Student: The target is a YCII-related domain-containing protein from Prochlorococcus, possibly just one domain of it: MPFFVKTEIIKKEYLINNDLKRKIINEHIDWVKKLKKEGINIKSGFLVDELNRPGDGGLLILEMNNYRNALKIIKNDPMIKNDLVEWKLNEWVDPNKSI

The starting binder is a nanobody: EVQLVESGGGVVQPGGSLRLSCAASGFTFSDYIMYWYRQAAGIERELIAAIFVAGYTFYVDSVKGRFTISRDNSENTMYLQMNSLRAEDTGLYYCARPDLSGGGGSTSKDYIWGQGTLVTVSS

Predicted structure:
């Protein structure tokens, strides 16, 4: 099955409100756990620099049969439903798998 | 099909109160963050308050302690209780939600807006 990647960055309006960010991130973590229990191949995490310092960016990887179904799942992400992030969803294509 | 309709605006003296309503239709209201924005003459729209899916609230400093955002998911309605109104609160008040109808991405200004309700604070 194809892999889809959601990239995200926390909106500037929310960068300084750590309590709010923490609450929504916790909802996101619970949402990912629920999807894993339902058998969906999903991973989500923060992006850090070479000194292990977190930025405002995140990455989610999702195995799904097509873009439309991946998008339906992603639109239920608490980070997106709460408008905490600017985000994109793209298919990740492995050129070696076409063989 | 998605509609947001503001009401409750009017003319009030400084120190007065108003309650704005935002009636929502055409979507699952409880699934979205909702915003109040305002626009004074000659200025870009500014965020003033937000209510998140789980009910958490956010206010800009200029309205903290004076304004209270709330939502009633059973009535598909968001409210803004405005107390201790000041002349600088005069403007057109909009409710908004994120516009997720596009493809797989967002921008920071992709919202669905109501038509606005006018609030005038004057003696």
């Amino acid at each position: 099955m194809p892999f889809f990647v959601k990239t995200e960055i926390i909106k500037k309006e929310y960068l300084i409100n750590n309590d709010l960010k923490r609450k929504i991130i916790n909802e996101h973590i619970d949402w990912v756990k629920k999807l894993k229990k339902e058998g969906i191949n999903i991973k989500s995490g923060f992006l850090v620099d070479e000194l292990n310092r977190p930025g405002d960016g995140g990455l989610l990887i999702l195995e799904m049969n097509n873009y439309r179904n991946a998008l339906k799942i992603i639109k239920n992400d608490p980070m997106i439903k709460n408008d905490l992030v600017e985000w994109k969803l793209n298919e990740w294509v492995d050129p070696n798998k076409s063989i | 099909e998605v509609q947001l309709v503001e009401s409750g605006g009017g003319v009030v003296q400084p120190g007065g109160s108003l309650r704005l309503s935002c009636a929502a239709s055409g979507f699952t209201f409880s699934d979205y963050i909702m915003y109040w924005y305002r626009q004074a003459a000659g200025i870009e729209r500014e965020l003033i308050a937000a209510i998140f899916v789980a009910g958490y609230t956010f206010y800009v400093d200029s309205v903290k302690g004076r304004f209270t955002i709330s939502r009633d998911n059973s009535e598909n309605t968001m409210y803004l209780q405005m107390n201790s109104l000041r002349a600088e609160d005069t403007g057109l008040y909009y409710c908004a939600r994120p516009d997720l109808s596009g493809g797989g991405g967002s921008t920071s200004k992709d919202y669905i807006w109501g038509q606005g309700t006018l609030v005038t604070v004057s003696s």

Where does it sit?

Tutor: Everything said here about structures and binding is computed, not measured. Numbering runs sequentially along each chain, without an antibody scheme. CDR1 meets target K81 to D83, CDR2 covers target N82 and the helix bearing L20, K23 and I24, and CDR3 pairs with the target strand at W87 and L89.

Student: Is the first step, F52E, good or bad for binding?

Tutor: Bad, by prediction. In CDR2, F52 rests against target Y14, L20 and N82, whereas the glutamate variant finds no reliable placement. A charge probably suits this partly greasy patch poorly. The start remains the incumbent, our best design so far.

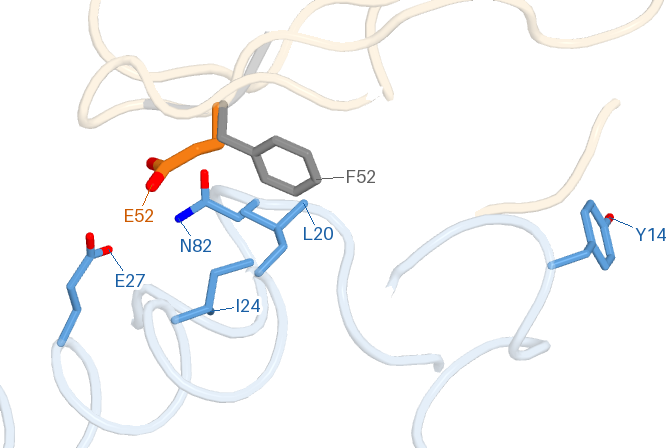
F52E near target Y14, L20 and N82, with the old side chain gray, the new one orange and target residues blue. These views use one predicted model apiece and draw its polar contacts as dashes; the text follows the consensus of the predictions, so the two can differ.

Student: Does Y56K bind less well than the incumbent?

Tutor: Yes, less well in the model, so it is dropped. Y56 lies along target L20, K23 and I24; with lysine, the binder's position becomes uncertain. Losing a broad ring and adding positive charge beside target K23 may both hurt.

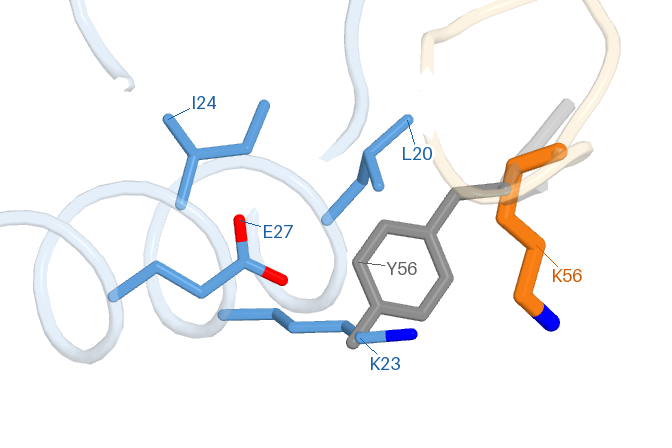
Y56K beside target L20, K23 and I24.

Student: Would binding be better or worse after I33L/Y35F?

Tutor: Far worse, the prediction says, and neither stays. In CDR1, I33 touches target N82 and pairs backbones with K81, while Y35 hydrogen-bonds to target Y14 and D83. The variant has no convincing docked arrangement. The missing hydroxyl is a plausible cause, but the mutations are not separated.

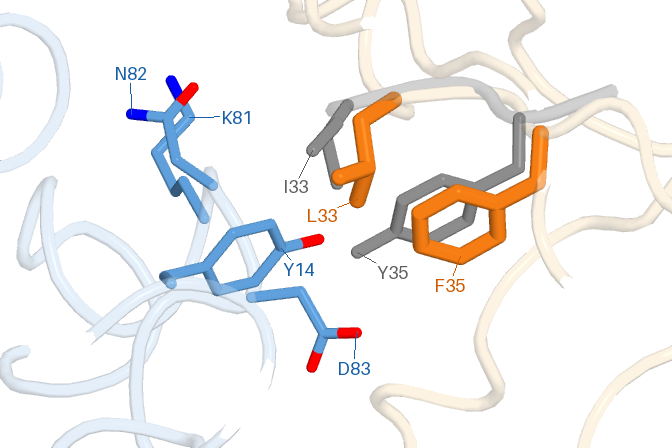
I33L/Y35F with target Y14, K81, N82 and D83.

Student: Is I33V/G105H likely to gain or lose affinity?

Tutor: It is predicted to gain, making it the new incumbent. V33 keeps touching target N82 but loses the backbone bond to K81. In CDR3, H105 leans on target K88, which glycine only grazed. Binder Y56 and F58 gain contacts with target E27 and L20, respectively, while binder S106 loses a bond to target W87. Neither mutation earns the credit alone.

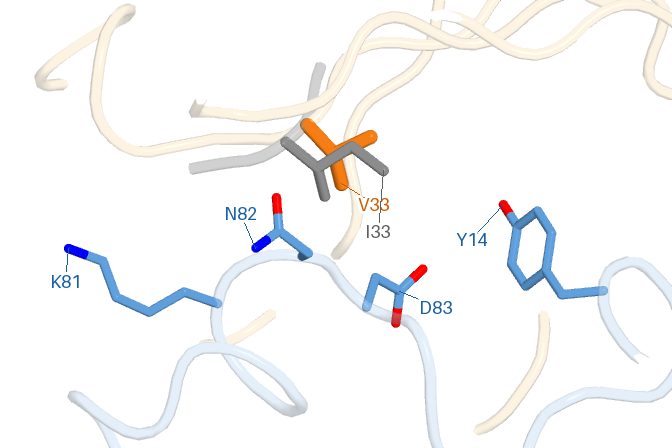
I33V near target K81, N82 and D83.

Student: Does G103T push affinity up or down?

Tutor: Neither direction, as modelled, so the incumbent stays. G103 only brushes target L71, K75 and W87, and threonine finds no lasting partner.

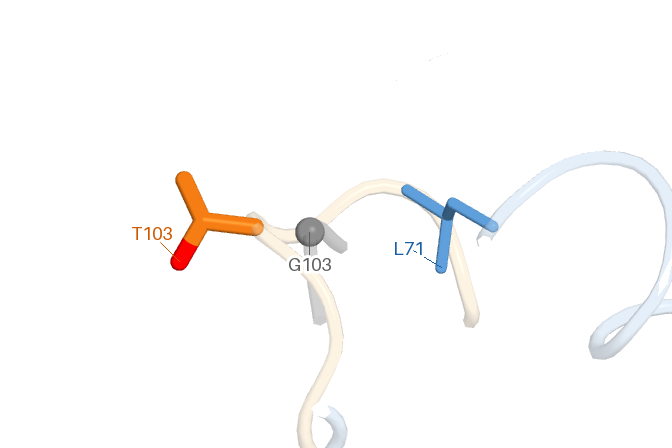
G103T beside target L71.

Student: Does binding survive V53N/G104V intact?

Tutor: Yes, predicted binding holds, though the pair is not adopted. N53 hydrogen-bonds to target E27 in place of valine's contacts with target N82, and V104 loses glycine's backbone bond to target L89. The binder shifts, and fresh contacts with target K81 may compensate.

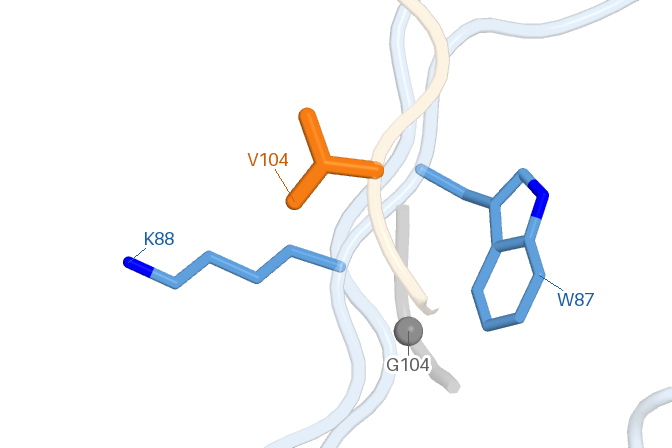
G104V near target W87 and K88, with the old binder overlaid on the new pose.

Student: Good or bad for binding: Y111F?

Tutor: Neither, by prediction, so tyrosine stays. In the incumbent, Y111 merely skims target K11 and D83, and phenylalanine still skims D83. The hydroxyl seems dispensable here.

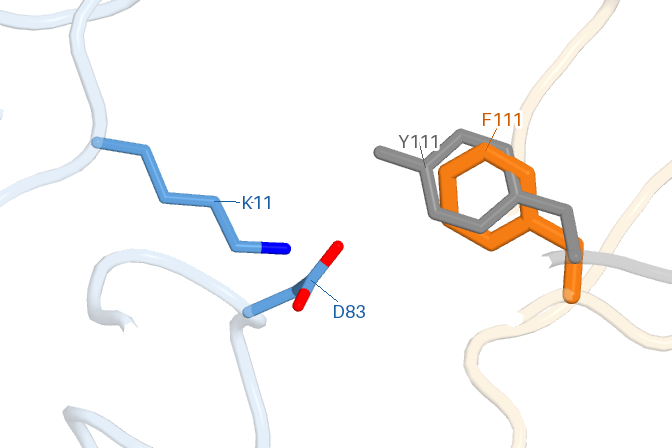
Y111F with target K11 and D83.

Student: Does K109N bind less well than the incumbent?

Tutor: No, it is expected to bind just as well, and is set aside. K109 hardly reaches target E13, so asparagine, which makes no stable contact, has no firm salt bridge to forfeit.

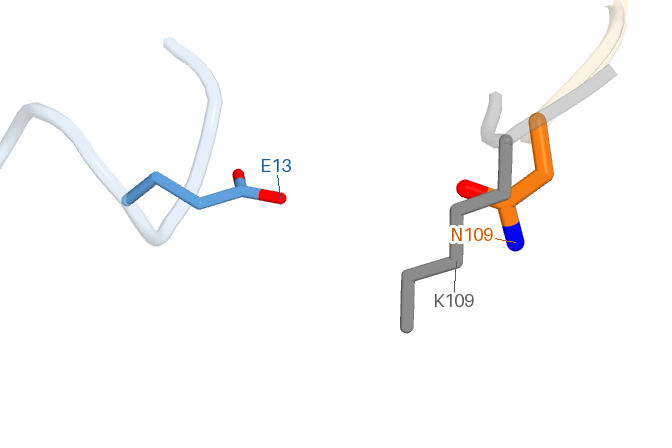
K109N near target E13.

Student: Would the nanobody bind better or worse after Y111P?

Tutor: Neither; computed binding is similar, and the incumbent stands. Proline gives up tyrosine's faint contacts with target K11 and D83, suggesting that even the ring contributes little.

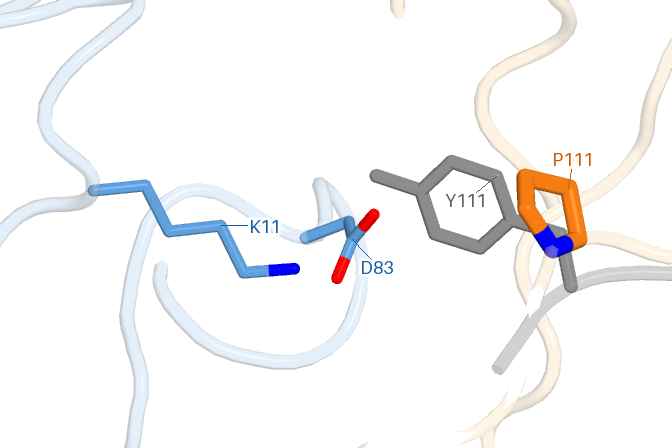
Y111P with target K11 and D83.

Student: Assess whether G104P gains or loses affinity.

Tutor: Likely neither in the model, so glycine remains. Proline, which lacks a backbone NH, loses the bond to target L89 but settles against W87 and K88. Binder S106 also loses its backbone pairing, while binder S101 gains a bond to target K75. These changes may cancel.

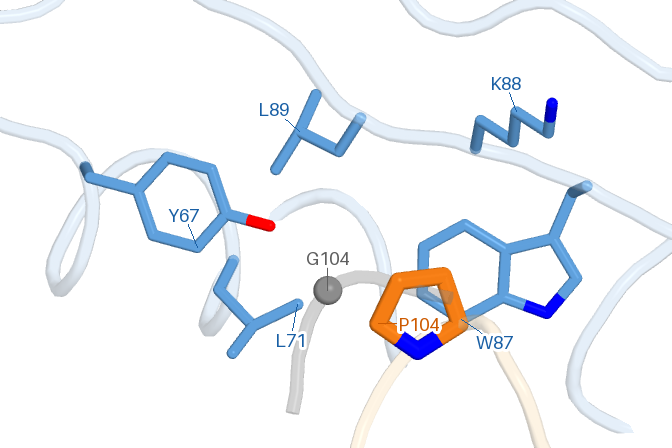
G104P among target W87, K88 and L89.

Student: In your view, does D31Y move affinity up or down?

Tutor: Neither way, by prediction, and it is not kept. The starting salt bridge from D31 to target K81 has already faded to a glancing contact, and tyrosine does no more.

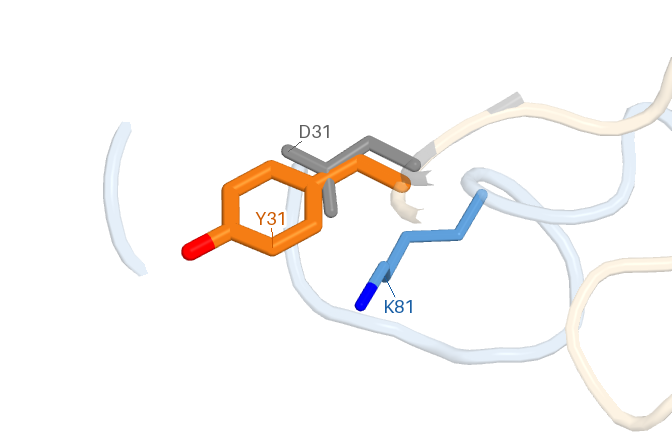
D31Y beside target K81.

Student: Does binding survive F58Y/T107R?

Tutor: Yes, and it is predicted to improve, so both carry forward. F58 touches target Y14 and L20; tyrosine keeps the first and adds a hydrogen bond to the backbone of target E13. Position 107 has no regular partner before or after. The hydroxyl is a tempting explanation, but this step does not isolate it.

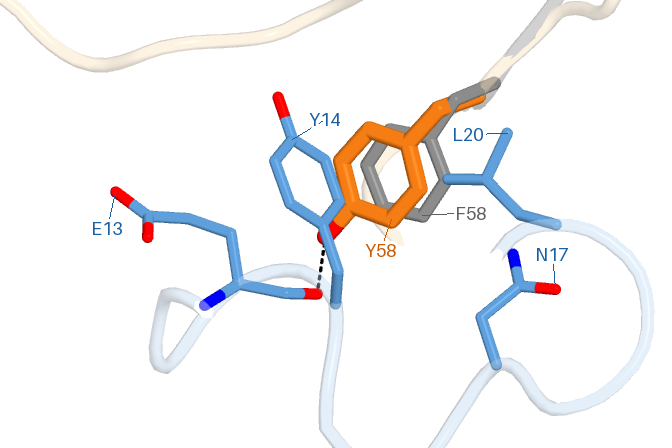
F58Y with target E13, Y14 and L20.

Student: Is G104R good or bad for binding?

Tutor: Bad in the model, so it is discarded. Arginine loses the backbone bond to target L89 and scarcely meets W87. Despite some new packing elsewhere, binder L100 and G102 lose their bonds to target K75, and binder H105 leaves target K88.

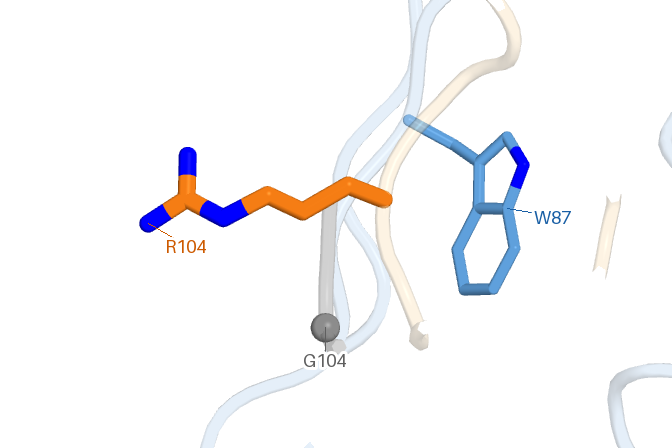
G104R near target W87, with the old binder overlaid on the new pose.

Student: Does A54K bind less well than the incumbent?

Tutor: No, it is predicted to bind better, and takes over. In CDR2, alanine hardly reaches target E27, whereas the longer lysine lies against it. Opposite charges may help, although no salt bridge appears.

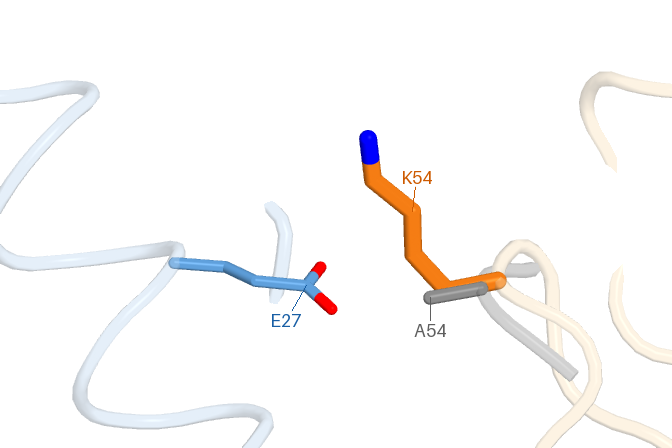
A54K beside target E27.

Student: With K54 in place, would G104R bind better or worse?

Tutor: Worse, as computed, so glycine stays. Arginine now rests on target Y67, but the bond to target L89 goes again, as does that from binder G102 to target K75. Since valine and proline lose the L89 bond at no predicted cost, arginine's length or charge is the likelier problem.

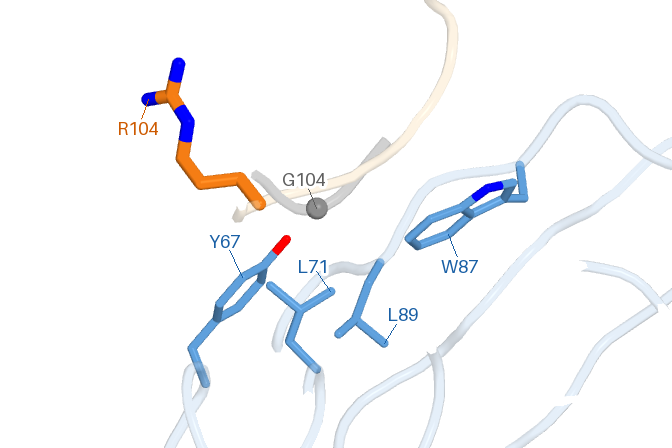
G104R among target Y67, W87 and L89.

Student: Is S106W/S108M likely to gain or lose affinity?

Tutor: It is expected to lose affinity, and is rejected. Both serines hydrogen-bond to target E86, and S106 also bonds to the backbone of target W87. Tryptophan spreads over target T7 to I9 and E86 to K88 without those bonds, while methionine finds no steady partner. Broader packing apparently cannot replace the polar fit, though either mutation could be responsible.

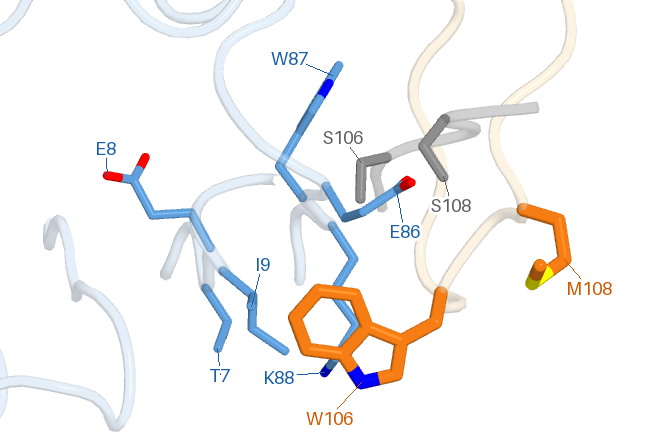
S106W/S108M near target T7 to I9 and E86 to K88, with the old binder overlaid on the new pose.

Student: Does Y35F/Y56R push affinity up or down?

Tutor: Down, by prediction, so both tyrosines stay. F35 still touches target D83 but cannot hydrogen-bond to it. R56 trades tyrosine's contacts with target I24 and E27 for a salt bridge to target D19, and brings like charge close to K23. Either the lost bonds or that repulsion could explain it.

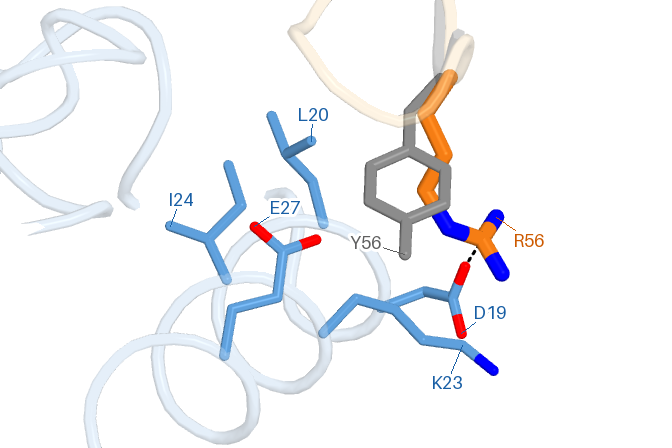
Y56R with target D19, K23, I24 and E27.

Student: Does binding survive F29V intact?

Tutor: Yes, and modelled binding improves, so valine is kept. Neither residue steadily touches the target. Elsewhere, binder V33 regains its backbone bond to target K81 and meets D83, and binder L100 meets target I80, while binder Y56 and Y58 lose contacts. CDR1 may settle differently, but the contacts give no clear explanation.

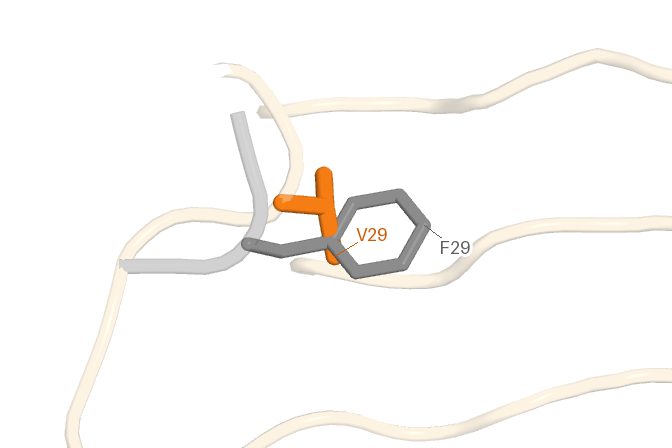
F29V, with no target residue close enough to draw.

Student: Which design is best overall?

Tutor: The one carrying F29V/I33V/A54K/F58Y/G105H/T107R, which has a confidently modelled interface and is predicted to bind far better than the start: EVQLVESGGGVVQPGGSLRLSCAASGFTVSDYVMYWYRQAAGIERELIAAIFVKGYTYYVDSVKGRFTISRDNSENTMYLQMNSLRAEDTGLYYCARPDLSGGGHSRSKDYIWGQGTLVTVSS

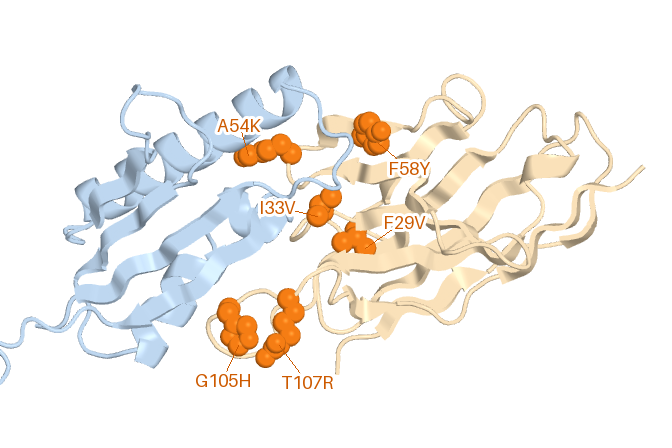
The final complex, target pale blue and binder pale orange, with side chains that differ from the start as orange spheres.

Student: What does this target want from a binder?

Tutor: Around target K81 to D83, the predictions favor compact binder side chains at V33, V53 and P98, with Y35 offering its hydroxyl to target Y14 and D83. Along the target helix from L20 to E27, they favor aromatic rings at binder 52 and 56 and lysine at 54.

In CDR3, they favor backbone bonding: binder L100 and G102 to target K75, and small residues at binder 104 and 106 to target L89 and W87. Binder V33 with H105, and Y58 with R107, are supported only as pairs. Binder V29 seems to help indirectly, while 31, 103, 109 and 111 tolerate the mutations tried.

On the binder, the predictions argue against glutamate at 52, positive charge at 56 and arginine at 104. Less certainly, since these come only in double mutations, they disfavor removing the Y35 hydroxyl or putting bulk in place of S106 and S108.